# Antibody Fv variants against a Hyphomicrobium DUF3572 protein

The target was a DUF3572 domain-containing protein from an unclassified Hyphomicrobium.

Target sequence: MQSDRAESIGVSALLFLAGETDRLVRFLTLTGLGPAELRAESRSPRILAAVLEHLLQDESLLLVFCASDSVPPEDIAPARRLLAEIAGEIDDPEFSA

Starting Fv, numbered sequentially along each chain: VH: QVQLVQSGAEVKKPGASVKVSCKASGYTFTDSYIHWVRQAPGQGLEWMGWIDPEEGTTNYTQMFQGRVTMTRDTSISTAYMEVSRLRSDDTAVYYCAREDEENLIGIVLDVWGKGTTVTVSS VL: QSALTQPPSASGSPGQSVTISCTGTSSYVRLRNFVSWYQQHPGKAPKLMIYEVSKRPSGVPDRFSGSKSGNTASLTVSGLQAEDEADYYCSSVEDLSNPVFGGGTKLTVL

A model of the two together, with the target as the first chain:
């Protein structure tokens, strides 16, 4: 899985959640994220991984997203893992050396 | 009465900088993001970036990263936008616009300043 | 590469209806509830006409309406009047931090 595809899937998933108020509010409530943080970091690998983890915890919502945005369901877990790995690289200066 | 009042027209030479002001009134300045949008003669609207006046955080379009600085002074409810190293193709009308705070999702610009014309010519 | 595509022009006669389209791409913009429309008369600032696809701000006449089907939003101006002659821009987002405008449509009233 390429990093730009994982980012694209993450951004699409975030916009999918944000397109419905009930979905967005539930996501913010369950993750403890604030709306301002989400605005400021809407492309950060950490935020996008959290979005995909949220979908992986709710199979029915995951399948609605995948159908609406033409994403194979089997791509979600690899995309989340890659985004989480990138977020760990950003947070660990020794990794970048 | 919600208003955004912008500074007057500017004429600059290539390589100079310009700083445009946008004074807000009729609402709590720190409650709403301020966006900057420019429009070259005969062209469409081009989004430049936003500032959160409460925190002072900014987000710029990639084209302007490194050349634009957005700031604010909350004591006078005023946002500023500065473009450095001006080129002739920076000639445009520069608008400030307020983001509607009642919209939880999306970006809705409900109040606009009248625009500031910046002309860059040798 | 524009993330939102609008026709460069549209026209209609007084009293008719005209529809202006705005299409996002899956690579840049997937239209959801994030569509706004702005009217701009020559030499004037843009004015918000429609937000959240179909909602009108206070003071905008109900002859301006918005809709969406698939990844295409539409602004419809019914009962066309001379003062409706203006440029019209759609907007949406590339992500929650980054708005994008369409290229604009010049509406001519014949």
């Amino acid at each position: 899985m390429q990093s730009d595809r994982a980012e694209s899937i993450g951004v699409s998933a975030l916009l999918f959640l944000a397109g419905e108020t009930d979905r967005l509010v539930r996501f913010l409530t369950l993750t403890g994220l604030g709306p301002a943080e989400l605005r400021a970091e809407s492309r950060s690998p950490r935020i996008l991984a959290a979005v995909l983890e949220h979908l992986l915890q709710d199979e029915s919502l995951l399948l609605v997203f995948c159908a609406s945005d033409s994403v194979p369901p089997e791509d979600i877990a690899p995309a989340r893992r890659l985004l989480a790995e990138i977020a760990g690289e950003i947070d660990d200066p020794e990794f970048s050396a | 009465q919600v208003q955004l009042v912008q500074s007057g027209a500017e004429v600059k030479k290539p390589g100079a900088s310009v700083k445009v002001s946008c004074k807000a009134s009729g609402y709590t300045f720190t409650d709403s993001y301020i966006h900057w949008v420019r429009q070259a003669p005969g062209q469409g609207l081009e989004w430049m970036g936003w500032i959160d006046p409460e925190e002072g955080t900014t987000n710029y379009t990639q084209m302007f990263q490194g050349r634009v600085t957005m700031t604010r002074d909350t004591s006078i409810s005023t946002a500023y936008m500065e473009v450095s190293r001006l080129r002739s193709d920076d000639t445009a009308v520069y608008y400030c616009a307020r983001e509607d705070e009642e919209n939880l999702i999306g970006i809705v610009l409900d109040v606009w300043g009248k625009g500031t014309t910046v002309t860059v010519s040798s | 590469q524009s993330a939102l595509t609008q026709p460069p022009s549209a026209s209609g006669s007084p009293g008719q209806s005209v529809t202006i389209s705005c299409t996002g791409t899956s690579s840049y913009v997937r239209l959801r509830n994030f569509v706004s429309w702005y009217q701009q008369h020559p030499g004037k600032a843009p004015k918000l006409m429609i937000y959240e696809v179909s909602k009108r701000p206070s003071g905008v006449p109900d002859r301006f309406s918005g809709s969406k089907s698939g990844n295409t939003a539409s602004l419809t101006v019914s009962g066309l009047q001379a003062e409706d002659e203006a440029d019209y821009y759609c907007s949406s987002v590339e992500d929650l931090s980054n708005p994008v405008f369409g290229g604009g449509t010049k509406l001519t009233v014949l």

All structures and outcomes here were computed by structure prediction, and none was measured.

## The light loops and their surroundings

The first variant changed light Arg30 to Tyr and light Leu96 to Phe. Arg30 had formed a salt bridge with target Asp69, while Leu96 lay against target Leu14, Leu15, Ala18 and Leu38 and made a backbone hydrogen bond to target Arg39. The pair was predicted to diminish binding sharply. Both polar links vanished and the pose shifted, perhaps because the ring was too bulky for the leucine's site.

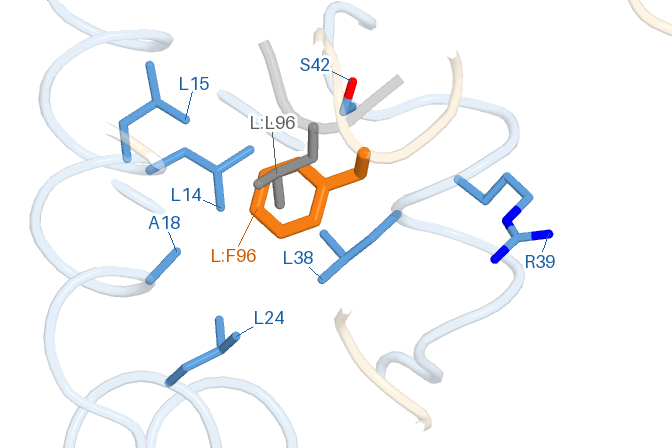
Light Leu96 to Phe near target Leu14, Leu15, Ala18 and Leu38, with the old side chain gray, the new one orange and the target blue. These views use one predicted model apiece and draw its polar contacts as dashes; only those that persist from model to model count as bonds in the text.

Again from the starting sequence came heavy Ile105 to Thr, light Tyr28 to Asp and light Leu31 to Ile. Only Ile105 had steady contacts, with target Ala18 and Leu24. This variant ranked better and became the working design. Thr105 kept only Ala18, Asp28 grazed target Ser8, and light Arg32 lost target Phe16, so the contacts do not explain the gain.

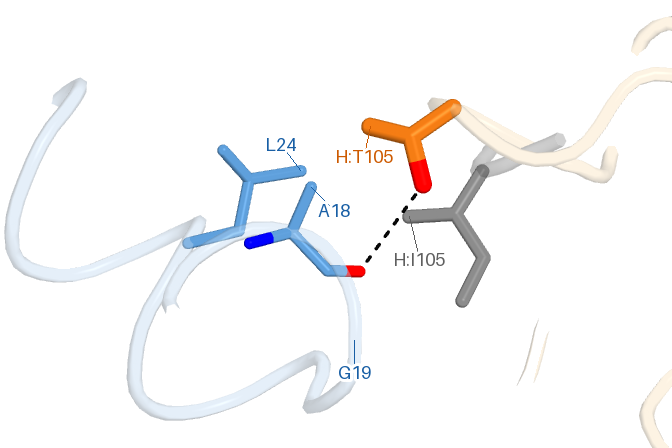
Heavy Ile105 to Thr beside target Ala18, Gly19 and Leu24.

Heavy Pro53 to Ala and light Val35 to Ala replaced two residues with no lasting target contact. The result was a better predicted binder, and both substitutions were carried forward. Neither alanine engaged the target, suggesting an indirect effect on loop shape.

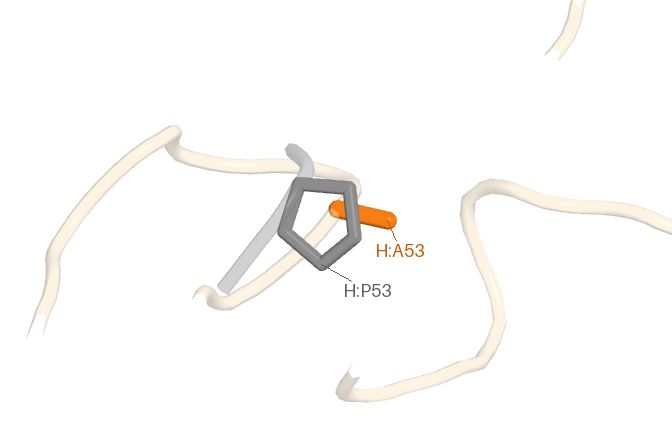
Heavy Pro53 to Ala, with no target residue close enough to draw.

## Around target Asp69 and Arg39

Heavy Tyr33 to Leu, heavy Glu55 to Asp and light Arg30 to Met were combined. Tyr33 had rested on target Arg39, Glu55 had brushed target Ala36, and Arg30 had bonded to target Asp69 and the Ser68 backbone. The variant came out far behind in the prediction and could not be placed reliably. Losing an aromatic face and a charge pair may have weakened two separate anchors.

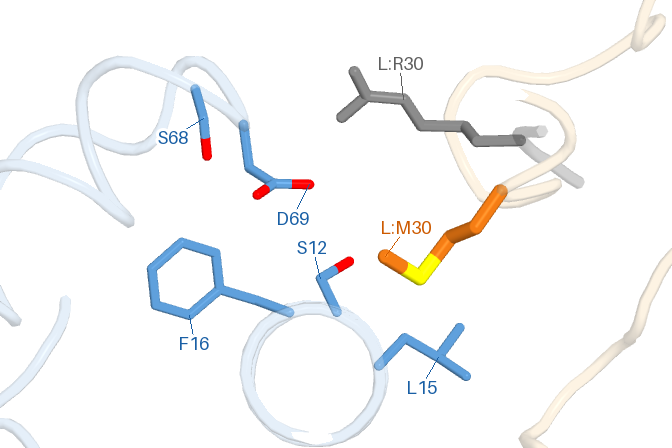
Light Arg30 to Met, laid onto the earlier pose near target Ser68 and Asp69.

Heavy Ile107 to Trp and light Arg32 to Trp replaced an isoleucine touching target Arg39 and an arginine that contacted target Leu15 and paired with Asp69. This variant was predicted to bind much worse. Trp107 still met Arg39, and Trp32 lay against target Phe16 and Asp69, but ring contact probably could not replace the salt bridge.

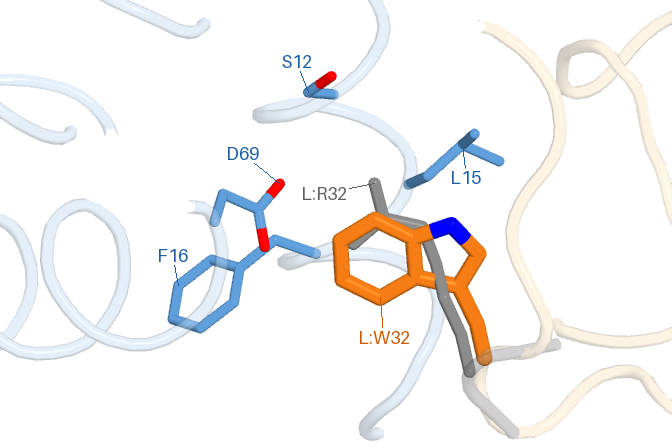
Light Arg32 to Trp among target Leu15, Phe16 and Asp69.

## The third loops and target Arg39 to Arg43

The next variant carried heavy Ile107 to Gln, light Asn33 to Lys and light Asp95 to Glu. The old residues had, respectively, touched target Arg39, hydrogen-bonded to the target Gly19 backbone and paired with target Arg43. It ranked far worse. Gln107 kept its contact, Glu95 kept the salt bridge, and Lys33 traded its hydrogen bond for a bridge to target Glu20. However, light Leu96 and Ser97 lost their hydrogen bonds, so the longer side chains may have displaced that loop.

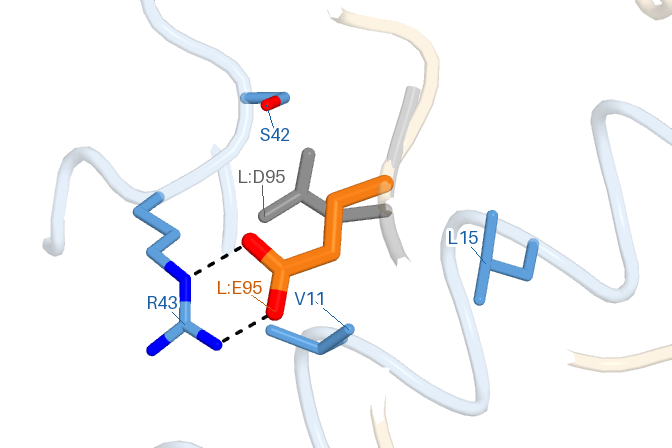
Light Asp95 to Glu near target Val11, Ser42 and Arg43.

Heavy Gly106 to Pro, heavy Val108 to Ile and light Ser97 to Ala followed. Gly106 had skimmed target Arg39, Val108 had no steady contact, and Ser97 had hydrogen-bonded to target Ser42 and the Arg39 backbone. Together they were predicted to boost binding and entered the working design. Ala97 gave up both bonds, Pro106 stayed marginal, and heavy Ile107 loosened from Arg39. Proline might have stiffened the heavy loop, but no substitution was tested alone.

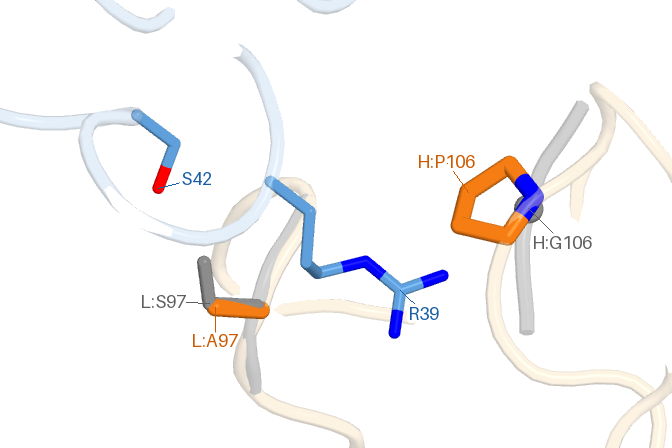
Light Ser97 to Ala and heavy Gly106 to Pro beside target Arg39 and Ser42.

## The nonpolar patch and its edges

Heavy Leu104 to Phe came with light Asp95 to Leu and light Leu96 to Glu. Leu104 had contacted target Leu24 and Pro35, Asp95 had paired with target Arg43, and Leu96 had nestled among target Leu14, Leu15 and Leu38. The variant was a far poorer predicted binder, with no dependable pose. Putting a carboxylate among leucines while removing one beside an arginine probably mismatched both sites.

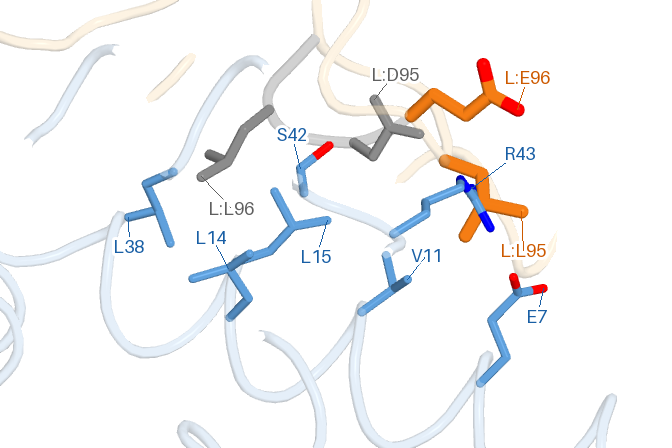
Light Leu96 to Glu and Asp95 to Leu, laid onto the earlier pose near target Leu14, Leu15, Leu38 and Arg43.

Another variant made light Phe34 to Asn, Val93 to Phe and Asp95 to Gly. Phe34 had covered target Leu15, Ala18 and Gly19, Val93 had just reached Leu15, and Asp95 had bridged to target Arg43. Predicted binding fell steeply, and the placement was uncertain. Nonpolar cover and a charge pair were plausibly too much to lose together.

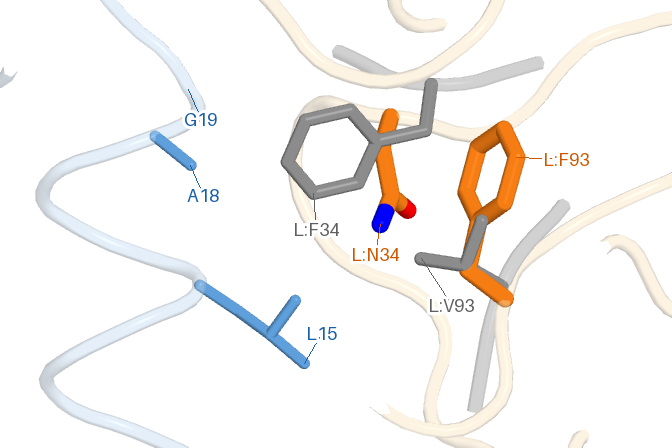
Light Phe34 to Asn and Val93 to Phe by target Leu15, Ala18 and Gly19.

Heavy Tyr33 to Pro, heavy Leu104 to Phe and light Arg30 to Phe altered contacts with target Arg39, the Leu24 and Pro35 pair, and Asp69, respectively. The combination ranked much worse. Phe104 retained both partners, but Pro33 and Phe30 made no steady contact and heavy Trp50 lost Arg39. Those losses seem likelier causes than the ring at 104.

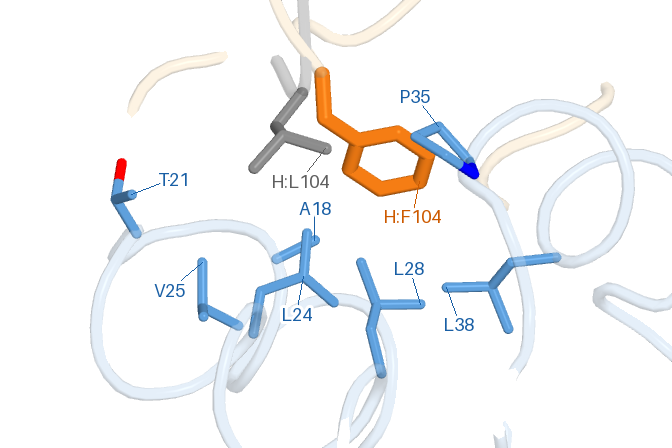
Heavy Leu104 to Phe near target Leu24 and Pro35.

Heavy Leu104 to Val, light Phe34 to Ile and light Val93 to Trp came next. Leu104 had spanned target Leu24 and Pro35, Phe34 had covered target Leu15, Ala18 and Gly19, and Val93 had grazed Leu15. This variant finished well behind in the prediction. Val104 lost Pro35 and Ile34 kept only faint contacts. Trp93 reached Leu15 and Ala18, apparently without compensating for the smaller side chains.

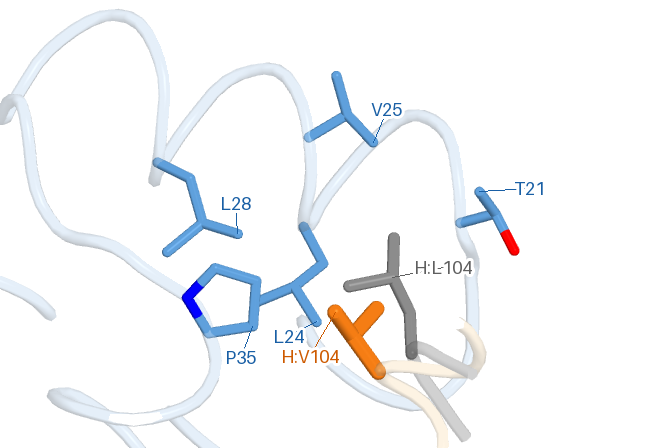
Heavy Leu104 to Val near target Leu24 and Pro35.

## Beside target Ser42

Light Asp95 to Gln and light Ala97 to Gln replaced a partner of target Arg43 and a residue only just touching target Arg39 and Ser42. The pair was predicted to bind far worse. Gln95 hydrogen-bonded to Arg43 and Ser42, and Gln97 to the Arg39 backbone, but neutral bonds may have been a poor exchange for the salt bridge.

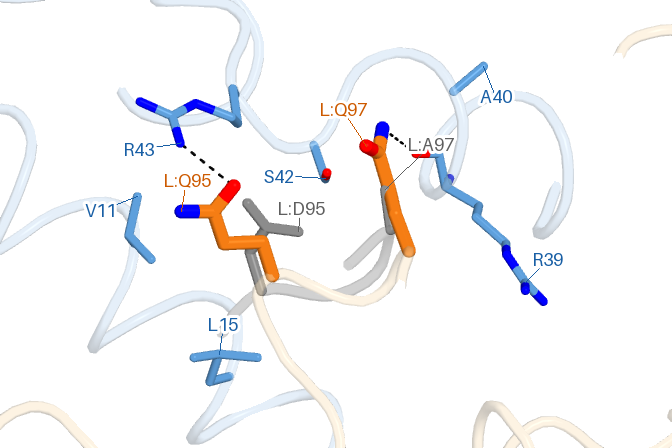
Light Asp95 to Gln and Ala97 to Gln near target Arg39, Ser42 and Arg43.

Light Arg32 to Phe was paired with light Ala97 to Trp. Arg32 had engaged target Leu15 and Asp69, and Ala97 had skimmed target Arg39 and Ser42. A much poorer predicted binder resulted. Trp97 lay against target Leu38, Arg39 and Ser42, but light Leu96 lost Leu38, suggesting crowding. Phe32 made no steady contact, and light Asp28 came near target Asp69, where like charges would repel.

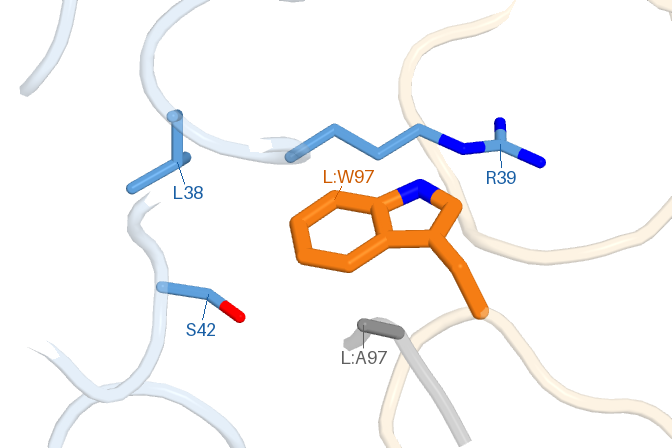
Light Ala97 to Trp against target Leu38, Arg39 and Ser42.

## The aromatic contacts and charge pairs

Heavy Trp50 to Lys, light Arg30 to Lys and light Phe34 to Tyr changed residues facing target Arg39, Asp69 and the Leu15 to Gly19 stretch, respectively. The variant ranked far worse. Tyr34 kept its packing and added hydrogen bonds to the target backbone, but Lys30 touched Asp69 without a salt bridge and Lys50 lost contact. A positive charge probably suited the neighborhood of Arg39 poorly.

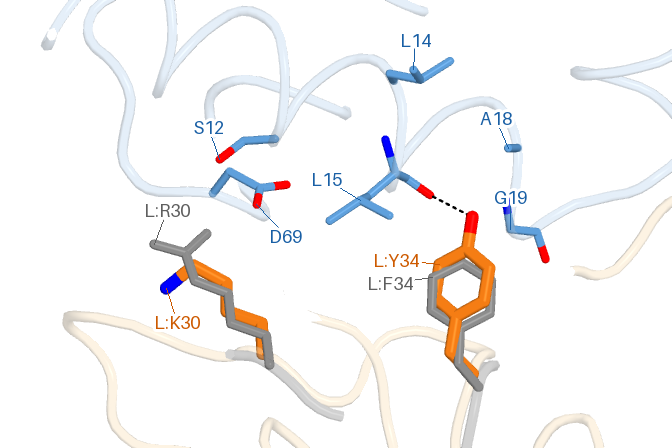
Light Phe34 to Tyr and Arg30 to Lys near target Leu15, Ala18, Gly19 and Asp69.

Heavy Pro106 to Gly and heavy Ile107 to Pro accompanied light Glu94 to Asp. Both heavy residues had brushed target Arg39, and Glu94 had bridged to target Arg43. These were predicted to diminish binding greatly, leaving no trustworthy pose. Moving the proline may have reshaped the loop, and aspartate may have fallen short of Arg43.

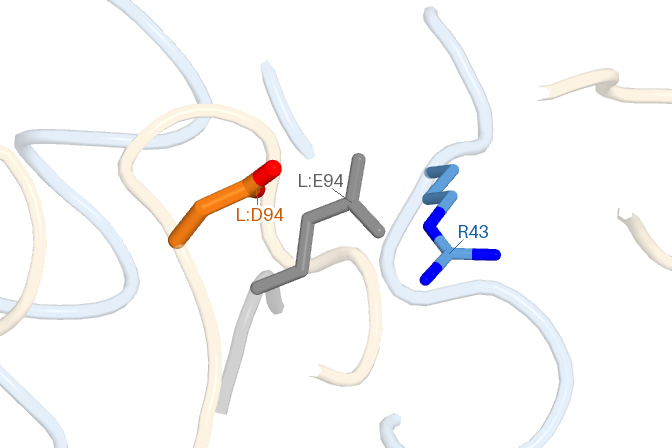
Light Glu94 to Asp beside target Arg43.

Heavy Trp50 to Asn, light Phe34 to Val and light Val93 to Tyr were tried together. Trp50 had rested on target Arg39, Phe34 on target Leu15, Ala18 and Gly19, and Val93 lightly on Leu15. The variant came out far behind, without a settled predicted pose, plausibly because two broad aromatic contacts were removed.

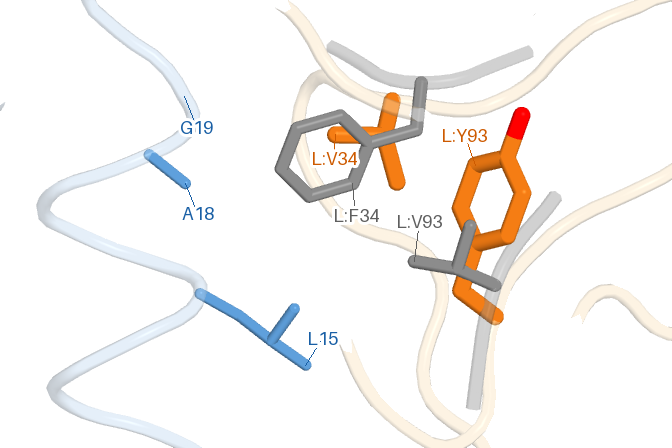
Light Phe34 to Val and Val93 to Tyr by target Leu15, Ala18 and Gly19.

Heavy Glu99 to Asp and light Arg32 to Leu replaced the salt-bridge partners of target Arg39 and Asp69, respectively. The variant ranked worse. Asp99 kept its bridge, whereas Leu32 only grazed target Leu15 and Asp69, and light Leu96 lost its backbone bond to Arg39. The missing arginine was the likelier cause, consistent with the other variants at light 32.

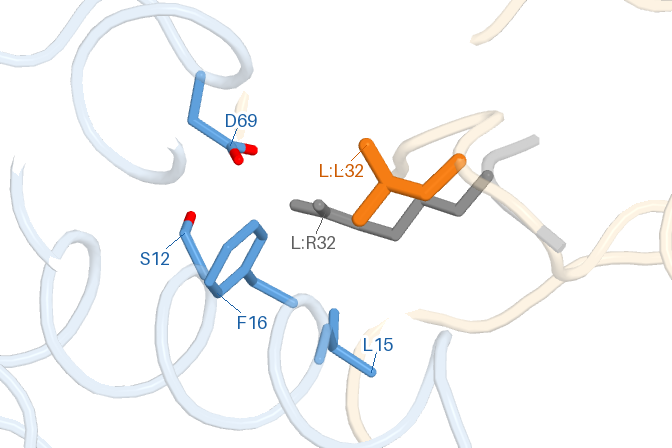
Light Arg32 to Leu near target Leu15 and Asp69.

## The interface as a whole

The best design combined heavy Ala53, Thr105, Pro106 and Ile108 with light Asp28, Ile31, Ala35 and Ala97. It was a far better predicted binder than the start, with a confidently modelled interface.

Final Fv: VH: QVQLVQSGAEVKKPGASVKVSCKASGYTFTDSYIHWVRQAPGQGLEWMGWIDAEEGTTNYTQMFQGRVTMTRDTSISTAYMEVSRLRSDDTAVYYCAREDEENLTPIILDVWGKGTTVTVSS VL: QSALTQPPSASGSPGQSVTISCTGTSSDVRIRNFASWYQQHPGKAPKLMIYEVSKRPSGVPDRFSGSKSGNTASLTVSGLQAEDEADYYCSSVEDLANPVFGGGTKLTVL

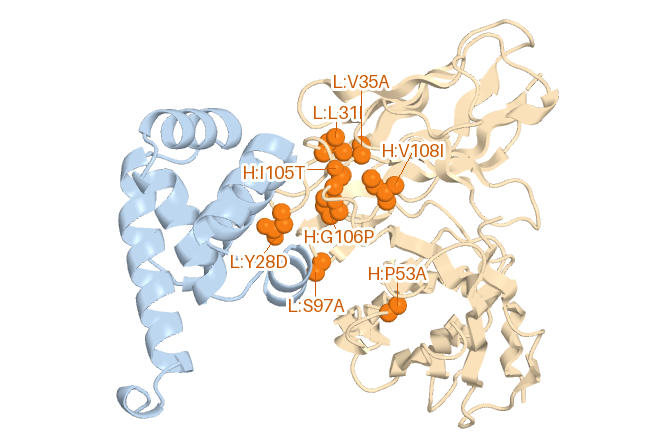
The final complex, with the target pale blue, the binder pale orange and side chains that differ from the start as orange spheres.

The predictions favored nonpolar cover flanked by matched charges. Light Leu96 suited target Leu14, Leu15 and Leu38, while light Phe34 covered target Leu15, Ala18 and Gly19, with light Asn33 bonding to the Gly19 backbone. Heavy 104 appeared to need at least leucine's reach to span target Leu24 and Pro35.

Among the charges, the predictions favored arginines at light 30 and 32 for target Asp69, and light Glu94 and Asp95 for target Arg43. Target Arg39 was best met by the rings of heavy Tyr33 and Trp50, an acid at heavy 99 and the backbone of light Leu96.

They disfavored trading salt bridges for neutral contacts, removing those rings, placing charge among the target's leucines and adding bulk at light 93 or 97. The predicted gains came from changes around the main contacts, though substitutions were always grouped, so each preference remains an inference.